# Fitting a helical minibinder to an AraC effector-binding domain

The surface this binder covers runs across helices, strands and loops of an AraC effector-binding domain-containing protein from Enterococcaceae. Aromatic and aliphatic side chains form a hydrophobic stretch, with glutamates scattered around it.

Target sequence: MQLGEVIRVERPAFYVIGKEGKGLAEEGASWVPALWELATKDFEEIEFLVSDQKAEELEFWGLMSDGTNWLEPWQETGRYLAGVQVQTENFPPVGWVRWEMPAMTYLVVKTDEKNLTMMTEKMLMEVLPENNVQLSAAIQERYLPHFKEGEVELFFPVEPLATATVETVE

The 75-residue starting minibinder: RRYPLNTPEGREYLRENAERFKHWREAAALHVRMVRALIRLRFSRDGEEKRRLRREIRDLQRRYEEAVRRAKAAE

Computed backbone of the complex, before any changes:
């Protein structure tokens, strides 16, 4: 993918094993970075789960879910998983958590740290509506080993735009 | 609730909160840089690159904490 390129991707369910944290959404900056530090420091503990893959083909994920409503965007509390996609259904070793991501359709954009906010706003305010879709779950981050510094792919889970034509009696 | 950002009301909201959003944007950018640097450090086989990445990560962590403090203070 090129920077700024948007693609539609349908993915089957997949597993990510990583370091999980939960905290106040407004304080995510105080607890999220530590998860990545732990996941990368202790990565050898889970290397056996991806030993059949080349290092340059590993997919690293920052997965997000609301603390209360599974996979919804963060509200008051957030959950975050800093991890790697695994191709097996093996249970994680002690100290690691597995998330099962459901089969979903995504709009995916590759961006960088300079354009992160602008690109997120453009996706939500322009691209999703232009494609007659709305966000169906929290935005997720993917990091591939060959990415340049500051590069990230943002995965926007989407569903068809809900109709507002159904009359309510309320 | 929040105004859609692509309207006059949304743009006014952004202007009125510009200092807070500036610092939050900086924190988000530093987060992305930190994640990529941590992954690269884990898989690097080059001692000079490892030393450079460790220095970069320490600098990014310090700047990240500063950005968060400033964002909270601007509220």
């Amino acid at each position: 993918m090129q920077l700024g390129e948007v693609i539609r991707v349908e993915r089957p369910a997949f597993y990510v094993i990583g370091k999980e944290g939960k905290g106040l959404a407004e304080e995510g900056a105080s607890w999220v970075p530590a998860l990545w530090e732990l996941a990368t420091k202790d990565f050898e503990e889970i290397e056996f789960l991806v030993s059949d893959q080349k290092a340059e083909e590993l997919e690293f994920w920052g997965l997000m879910s609301d603390g209360t409503n599974w996979l919804e965007p963060w509200q008051e509390t957030g959950r975050y998983l800093a991890g790697v996609q695994v191709q097996t259904e093996n249970f994680p070793p002690v100290g690691w958590v597995r998330w099962e991501m459901p089969a979903m359709t995504y709009l995916v954009v590759k961006t960088d740290e300079k354009n992160l906010t602008m690109m997120t706003e453009k996706m939500l305010m322009e691209v999703l509506p232009e494609n007659n879709v709305q966000l169906s779950a929290a935005i997720q981050e993917r990091y591939l080993p060959h990415f340049k510094e500051g590069e990230v792919e943002l995965f926007f889970p989407v569903e068809p735009l809900a109709t507002a034509t159904v009359e309510t009696v309320e | 609730r929040r105004y859609p950002l692509n309207t006059p009301e949304g743009r006014e909201y952004l202007r009125e909160n510009a200092e807070r959003f500036k610092h939050w944007r900086e924190a988000a950018a530093l987060h992305v840089r930190m994640v990529r640097a941590l992954i690269r450090l884990r898989f690097s086989r080059d001692g000079e690159e490892k030393r450079r990445l460790r220095r970069e990560i320490r600098d990014l962590q310090r700047r990240y904490e500063e950005a968060v403090r400033r964002a909270k203070a601007a509220e």

Binder helix 1 supplies most of the starting interface, laying Val35, Leu38 and Ile39 against target Trp36 and extending arginines toward the glutamates. All structures and binding changes here come from computational prediction, with nothing measured at the bench. Each candidate is made from, and compared with, the best design so far, called the baseline. Mutations always refer to the binder.

## 1. Asn6His and Glu56Lys

Binding of the target after Asn6His and Glu56Lys is predicted to deteriorate. In the baseline, loop residue Asn6 rests against target Met125, and Glu56 on helix 2 sits near the like charge of target Glu149. A lysine ought to suit that neighbor, but the candidate cannot be placed reliably, and neither mutation can be blamed alone.

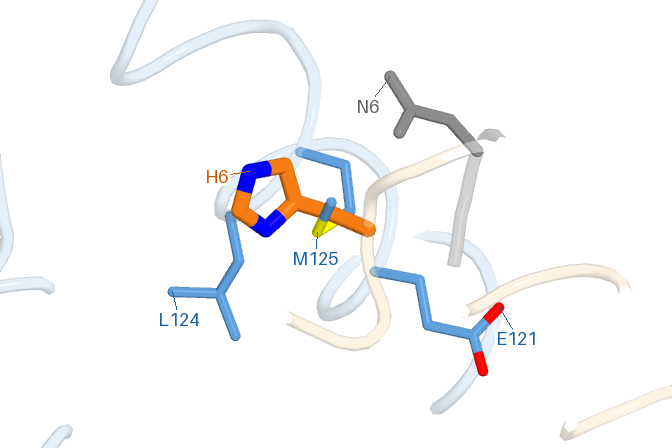
Asn6His overlaid on the earlier pose near target Glu121, Leu124 and Met125, with the old side chain gray, the new one orange and target residues blue. Throughout, dashed lines are the polar contacts of just the one model drawn; the text follows the consensus of the predictions, so the two can differ.

## 2. Arg33Ala

With Arg33Ala, the modelled association seems to deteriorate sharply. Arg33, on helix 1, lies against target Glu113 and forms a salt bridge with target Glu149. Alanine has neither the reach nor the charge for this, which probably explains why no convincing pose emerges.

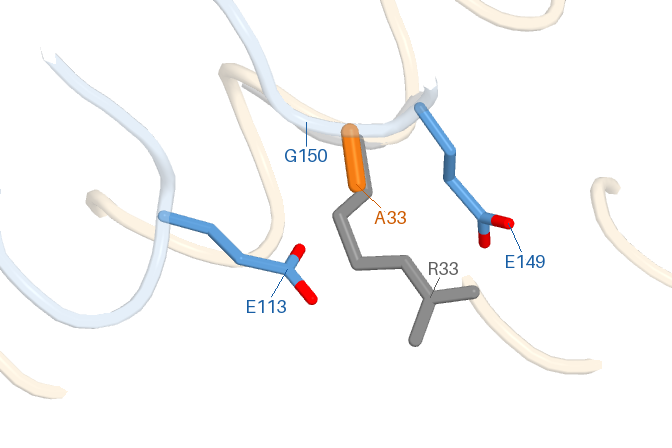
Arg33Ala beside target Glu113, Glu149 and Gly150.

## 3. Ala28Ile

Bearing Ala28Ile, the binder is expected to bind less strongly. Ala28 on helix 1 only grazes target Leu116, so a larger hydrophobic residue looks plausible, yet the pose becomes uncertain. Isoleucine branches right beside the backbone, and that shape may fit poorly here.

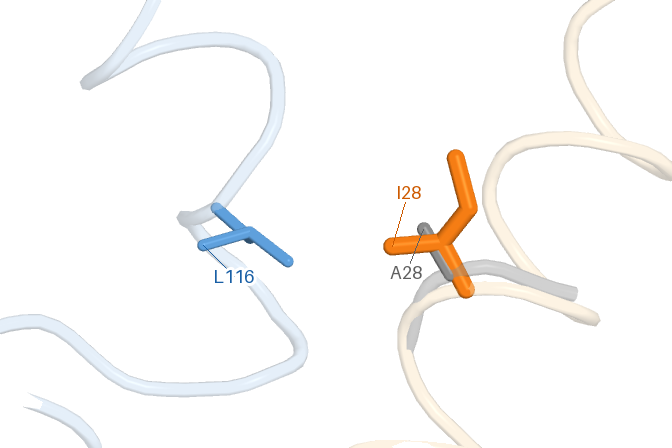
Ala28Ile next to target Leu116.

## 4. Arg42Met and Glu56Asn

Predicted binding after Arg42Met and Glu56Asn remains comparable. Arg42 on helix 1 contacts target Thr40 and Phe43, hydrogen-bonds to the backbone of the former, and pairs with target Glu44 and Glu47. Methionine gives up the polar interactions but keeps the packing and reaches target Phe60. On helix 2, Asn56 replaces a likely repulsion with a hydrogen bond to target Glu149. Gains and losses may cancel, and the baseline stays.

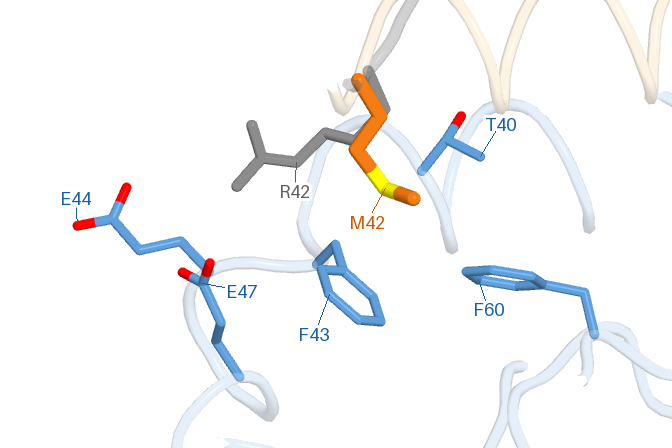
Arg42Met among target Thr40, Phe43, Glu44, Glu47 and Phe60.

## 5. Arg42Ala and Gln61Phe

With Arg42Ala and Gln61Phe, the computed association seems to deteriorate severely, leaving no dependable pose. Alanine is presumably too short to replace either the packing or the salt bridges of Arg42. However, Phe61 also adds a bulky ring to helix 2 where glutamine just brushed target Glu37, so the two effects cannot be separated.

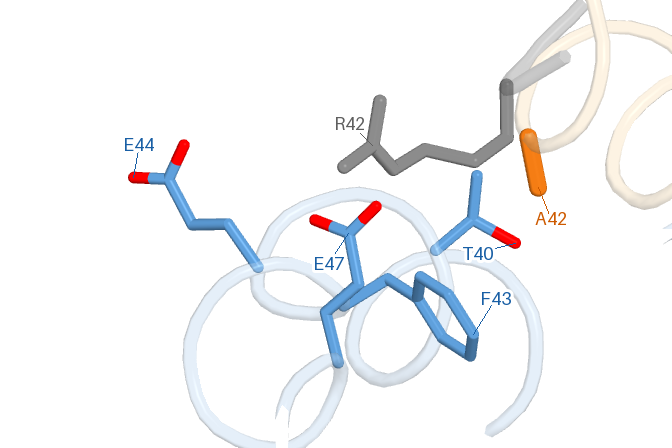
Arg42Ala facing target Thr40, Phe43, Glu44 and Glu47.

## 6. Met34Phe and Glu56Arg

Bearing Met34Phe and Glu56Arg, the binder is predicted to bind with about the same strength. Phe34 on helix 1 keeps methionine's contact with target Pro33 and adds target Glu37, while Arg56 forms a salt bridge with target Glu149. These attractive-looking contacts bring no net benefit, and neither mutation is kept.

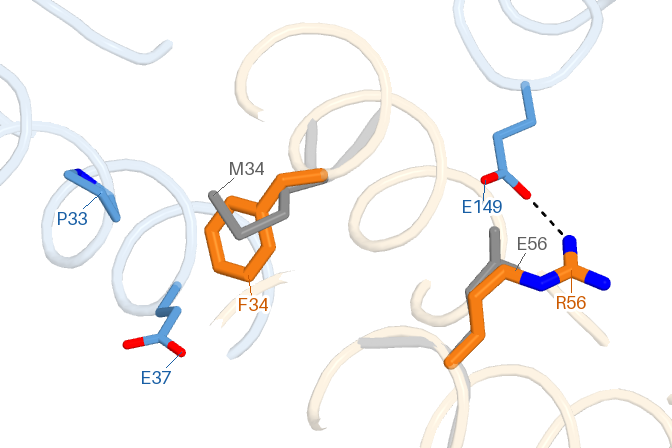
Met34Phe and Glu56Arg with target Pro33, Glu37 and Glu149.

## 7. Arg11Gln

Binding after Arg11Gln is predicted to improve. Arg11, early in helix 1, has no stable partner, whereas glutamine settles against Glu121 and Leu124 on a target helix. The shorter, neutral side chain may simply fit that surface better.

The interface also adjusts elsewhere. Binder Trp24 meets target Glu27 and Ser30, binder His31 trades its hydrogen bond to target Glu141 for packing against target Pro33, and binder Val68 leaves target Ala29. This candidate becomes the baseline.

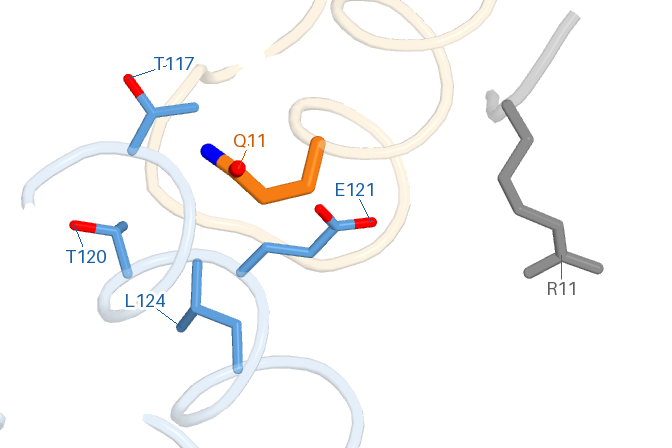
Arg11Gln near target Thr117, Thr120, Glu121 and Leu124, with the old binder overlaid on the new pose.

## 8. Ala28Gln

With Ala28Gln, the predicted association seems to hold. Alanine's glancing contacts with target Ala29 and Leu116 give way to fuller packing against that leucine, while binder Phe43 loses touch with target Ala55. There is apparently room for a longer, flexible side chain, but the baseline is unchanged.

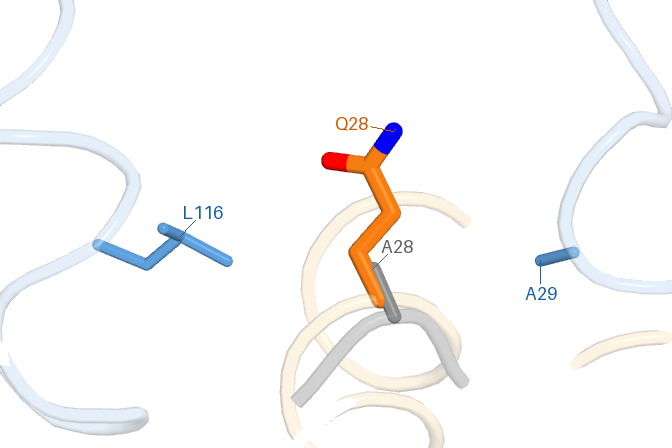
Ala28Gln beside target Ala29 and Leu116.

## 9. Pro8Leu and Arg33Glu

Bearing Pro8Leu and Arg33Glu, the binder is expected to bind less strongly. Position 8 on helix 1 touches target Met125 with either side chain. Glu33 still lies against target Glu113, but now sets acid beside acid and loses the salt bridge to target Glu149. The charge reversal is the likelier cause, consistent with Arg33Ala, although it is not tested alone.

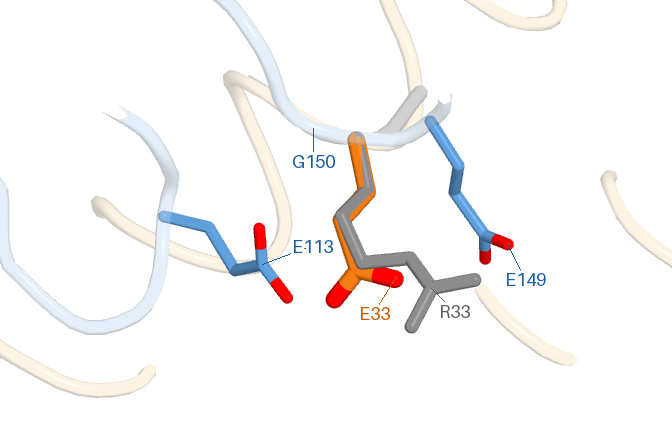
Arg33Glu near target Glu113, Glu149 and Gly150.

## 10. Ala29Leu and Phe43Thr

Computed binding after Ala29Leu and Phe43Thr deteriorates greatly. On the baseline's helix 1, Ala29 sits against target Glu113, and Phe43 nestles among the target's Phe43, Ala55, Leu58 and Phe60. The candidate adopts a different pose, with Leu29 against target Tyr143 and the loop around target Glu149, and Thr43 without a lasting contact. Crowding at one site, lost hydrophobic packing at the other, or both could be responsible.

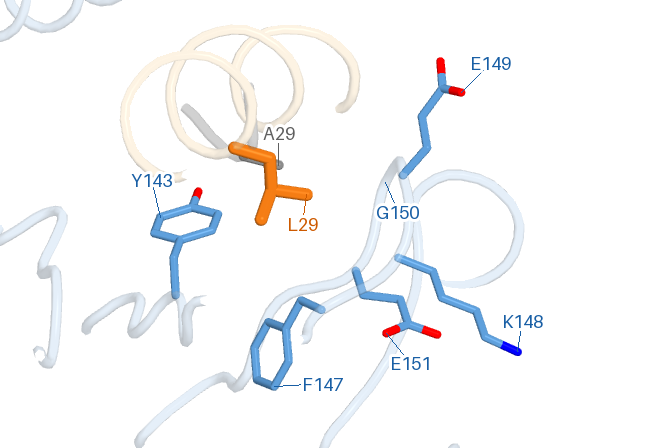
Ala29Leu with target Tyr143 and Phe147 through Glu151, the old binder overlaid on the new pose.

## 11. Asn6Arg

With Asn6Arg, the modelled association seems to deteriorate sharply. In this baseline, the loop asparagine skims target Pro73, Leu124 and Leu135. Arginine instead forms a salt bridge with target Glu159, and the pose shifts, undoing the Trp24 and His31 packing that the binder gained with Arg11Gln. The new ion pair may come at the expense of how helix 1 sits.

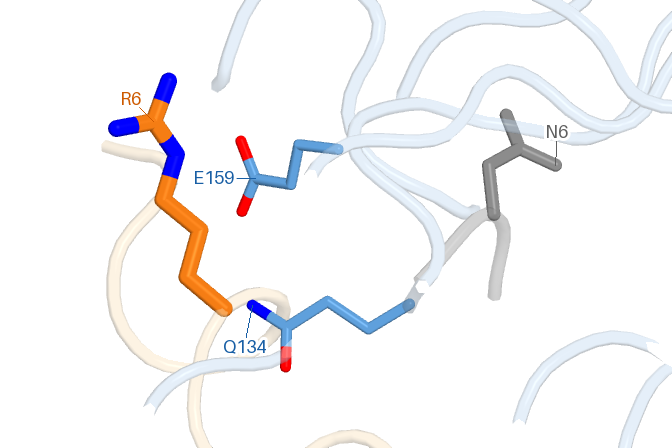
Asn6Arg near target Gln134 and Glu159, with the old binder overlaid on the new pose.

## 12. Arg70Ala

Bearing Arg70Ala, the binder has essentially unchanged predicted affinity. Neither side chain at this helix 2 position engages the target consistently, which fits the result. A hydrogen bond appears between binder Gln61 and target Glu37, but the mutation is not carried forward.

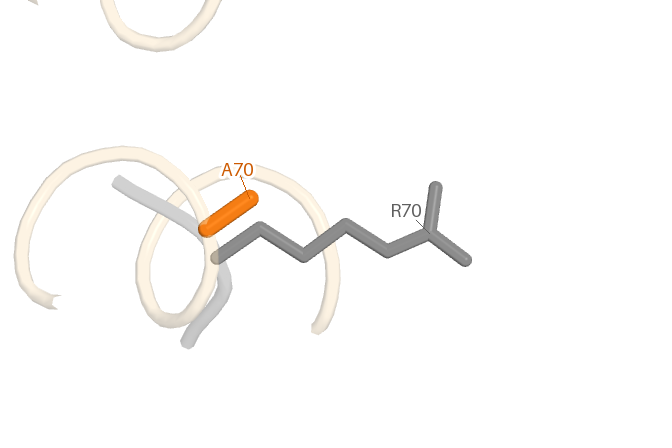
Arg70Ala, with no target residue close enough to draw.

## 13. Glu12Arg and Arg42Glu

Binding after Glu12Arg and Arg42Glu is predicted to deteriorate. Position 12 on helix 1 finds no regular partner either way. Glu42 lies against target Thr40 and Phe43 but forfeits arginine's salt bridge to target Glu47. A negative charge probably suits this acidic patch poorly, though a contribution from Glu12Arg cannot be excluded.

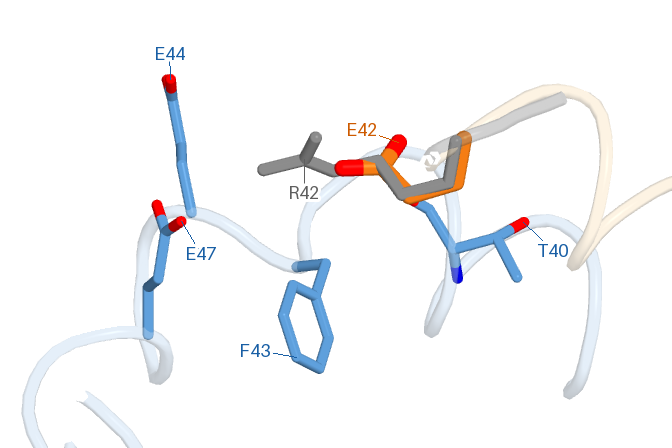
Arg42Glu among target Thr40, Phe43, Glu44 and Glu47.

## 14. Thr7Ser

With Thr7Ser, the computed association seems to deteriorate. The mutation removes only a methyl group from a binder loop, and neither residue holds a contact with the target. The contacts do not explain this loss.

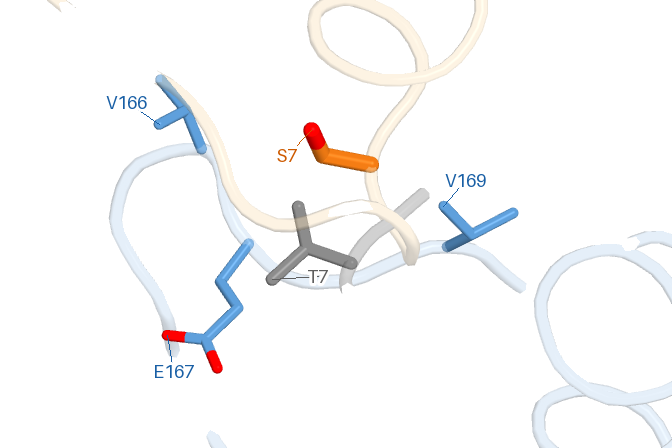
Thr7Ser with target Val166, Glu167 and Val169, the old binder overlaid on the new pose.

## 15. Arg15Glu and Glu75Asp

Bearing Arg15Glu and Glu75Asp, the binder is expected to bind less strongly. Arg15 on helix 1 lies along target Glu121 and forms a salt bridge with it, and glutamate loses both interactions. At the binder's C-terminus, Asp75 no longer stays near the like charges of target Glu26 and Glu27. That should be harmless, so suspicion falls on Arg15Glu, although the pair does not isolate it.

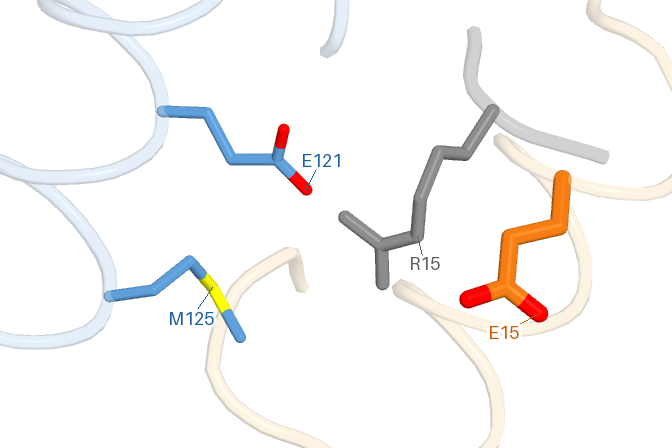
Arg15Glu beside target Glu121 and Met125.

## 16. Ala28Gln and His31Phe

Predicted binding after Ala28Gln and His31Phe improves greatly. Gln28 again rests against target Leu116. One turn along helix 1, Phe31 keeps histidine's contacts with target Val32 and Pro33 and adds target Trp36. Binder Trp24 leaves target Glu27 and Ser30, while on helix 2, Gln61 hydrogen-bonds to target Glu37 and Val68 returns to target Ala29.

Ala28Gln alone makes little difference on this same baseline, so the gain points to His31Phe, possibly helped by the glutamine. A nonpolar ring plausibly suits this hydrophobic patch better than imidazole does. Both mutations enter the baseline.

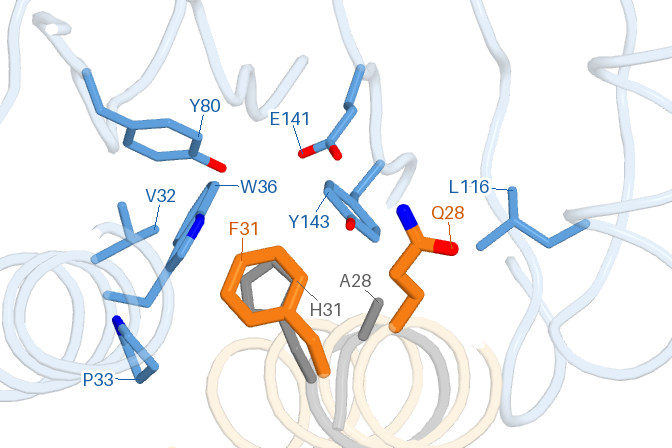
His31Phe and Ala28Gln with target Val32, Pro33, Trp36, Tyr80, Leu116, Glu141 and Tyr143.

## 17. Lys72Arg

With Lys72Arg, the modelled association seems to hold. On helix 2, lysine's salt bridge to target Glu27 gives way to a hydrogen bond from arginine to the backbone of target Glu26. This looks like an even exchange, and the lysine stays.

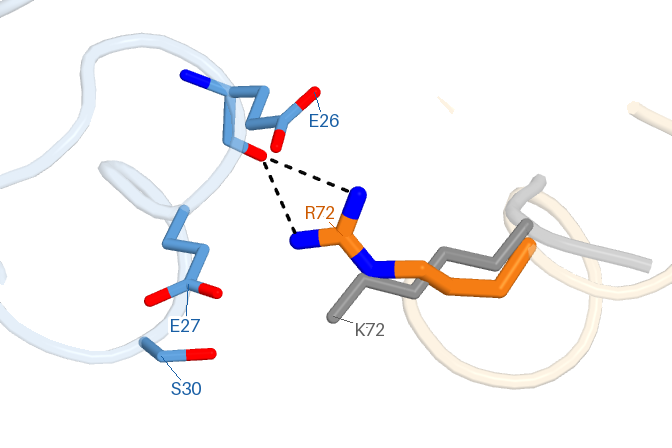
Lys72Arg near target Glu26, Glu27 and Ser30.

## What this target wants from a binder

The best design is candidate 16, which carries Arg11Gln, Ala28Gln and His31Phe. It is predicted to bind far better than the starting design, and its interface is modelled with confidence.

Final sequence: RRYPLNTPEGQEYLRENAERFKHWREAQALFVRMVRALIRLRFSRDGEEKRRLRREIRDLQRRYEEAVRRAKAAE

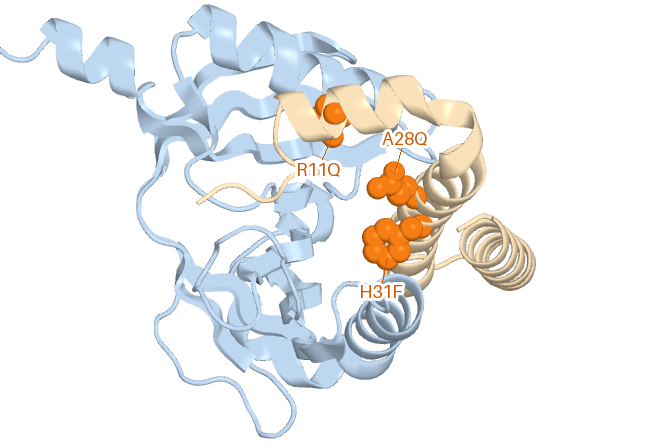
The final complex, with the target pale blue, the binder pale orange and the side chains that differ from the start as orange spheres.

The predictions favor a hydrophobic face on binder helix 1. Phe31, Val35, Leu38 and Ile39 gather around target Trp36, and binder Phe43 reaches the patch containing target Leu58 and Phe60. Glutamine is preferred to arginine at binder position 11, against target Glu121 and Leu124.

Around that face, they favor long, positive side chains: binder Arg15, Arg33 and Arg42 pair with target Glu121, Glu149 and Glu47, respectively. The evidence is cleanest for Arg33, while position 42 also accepts methionine, at least alongside Glu56Asn. The mutations tried on helix 2 bring no predicted gain.

The predictions argue against alanine at binder position 33, isoleucine at 28, and changes to loop residues Asn6 and Thr7. With less certainty, because the mutations come in pairs, they disfavor acids at 15, 33 and 42, small residues at 42 and 43, and bulk at 29. An extra salt bridge is no guarantee of better predicted binding, particularly if the helix shifts as it forms.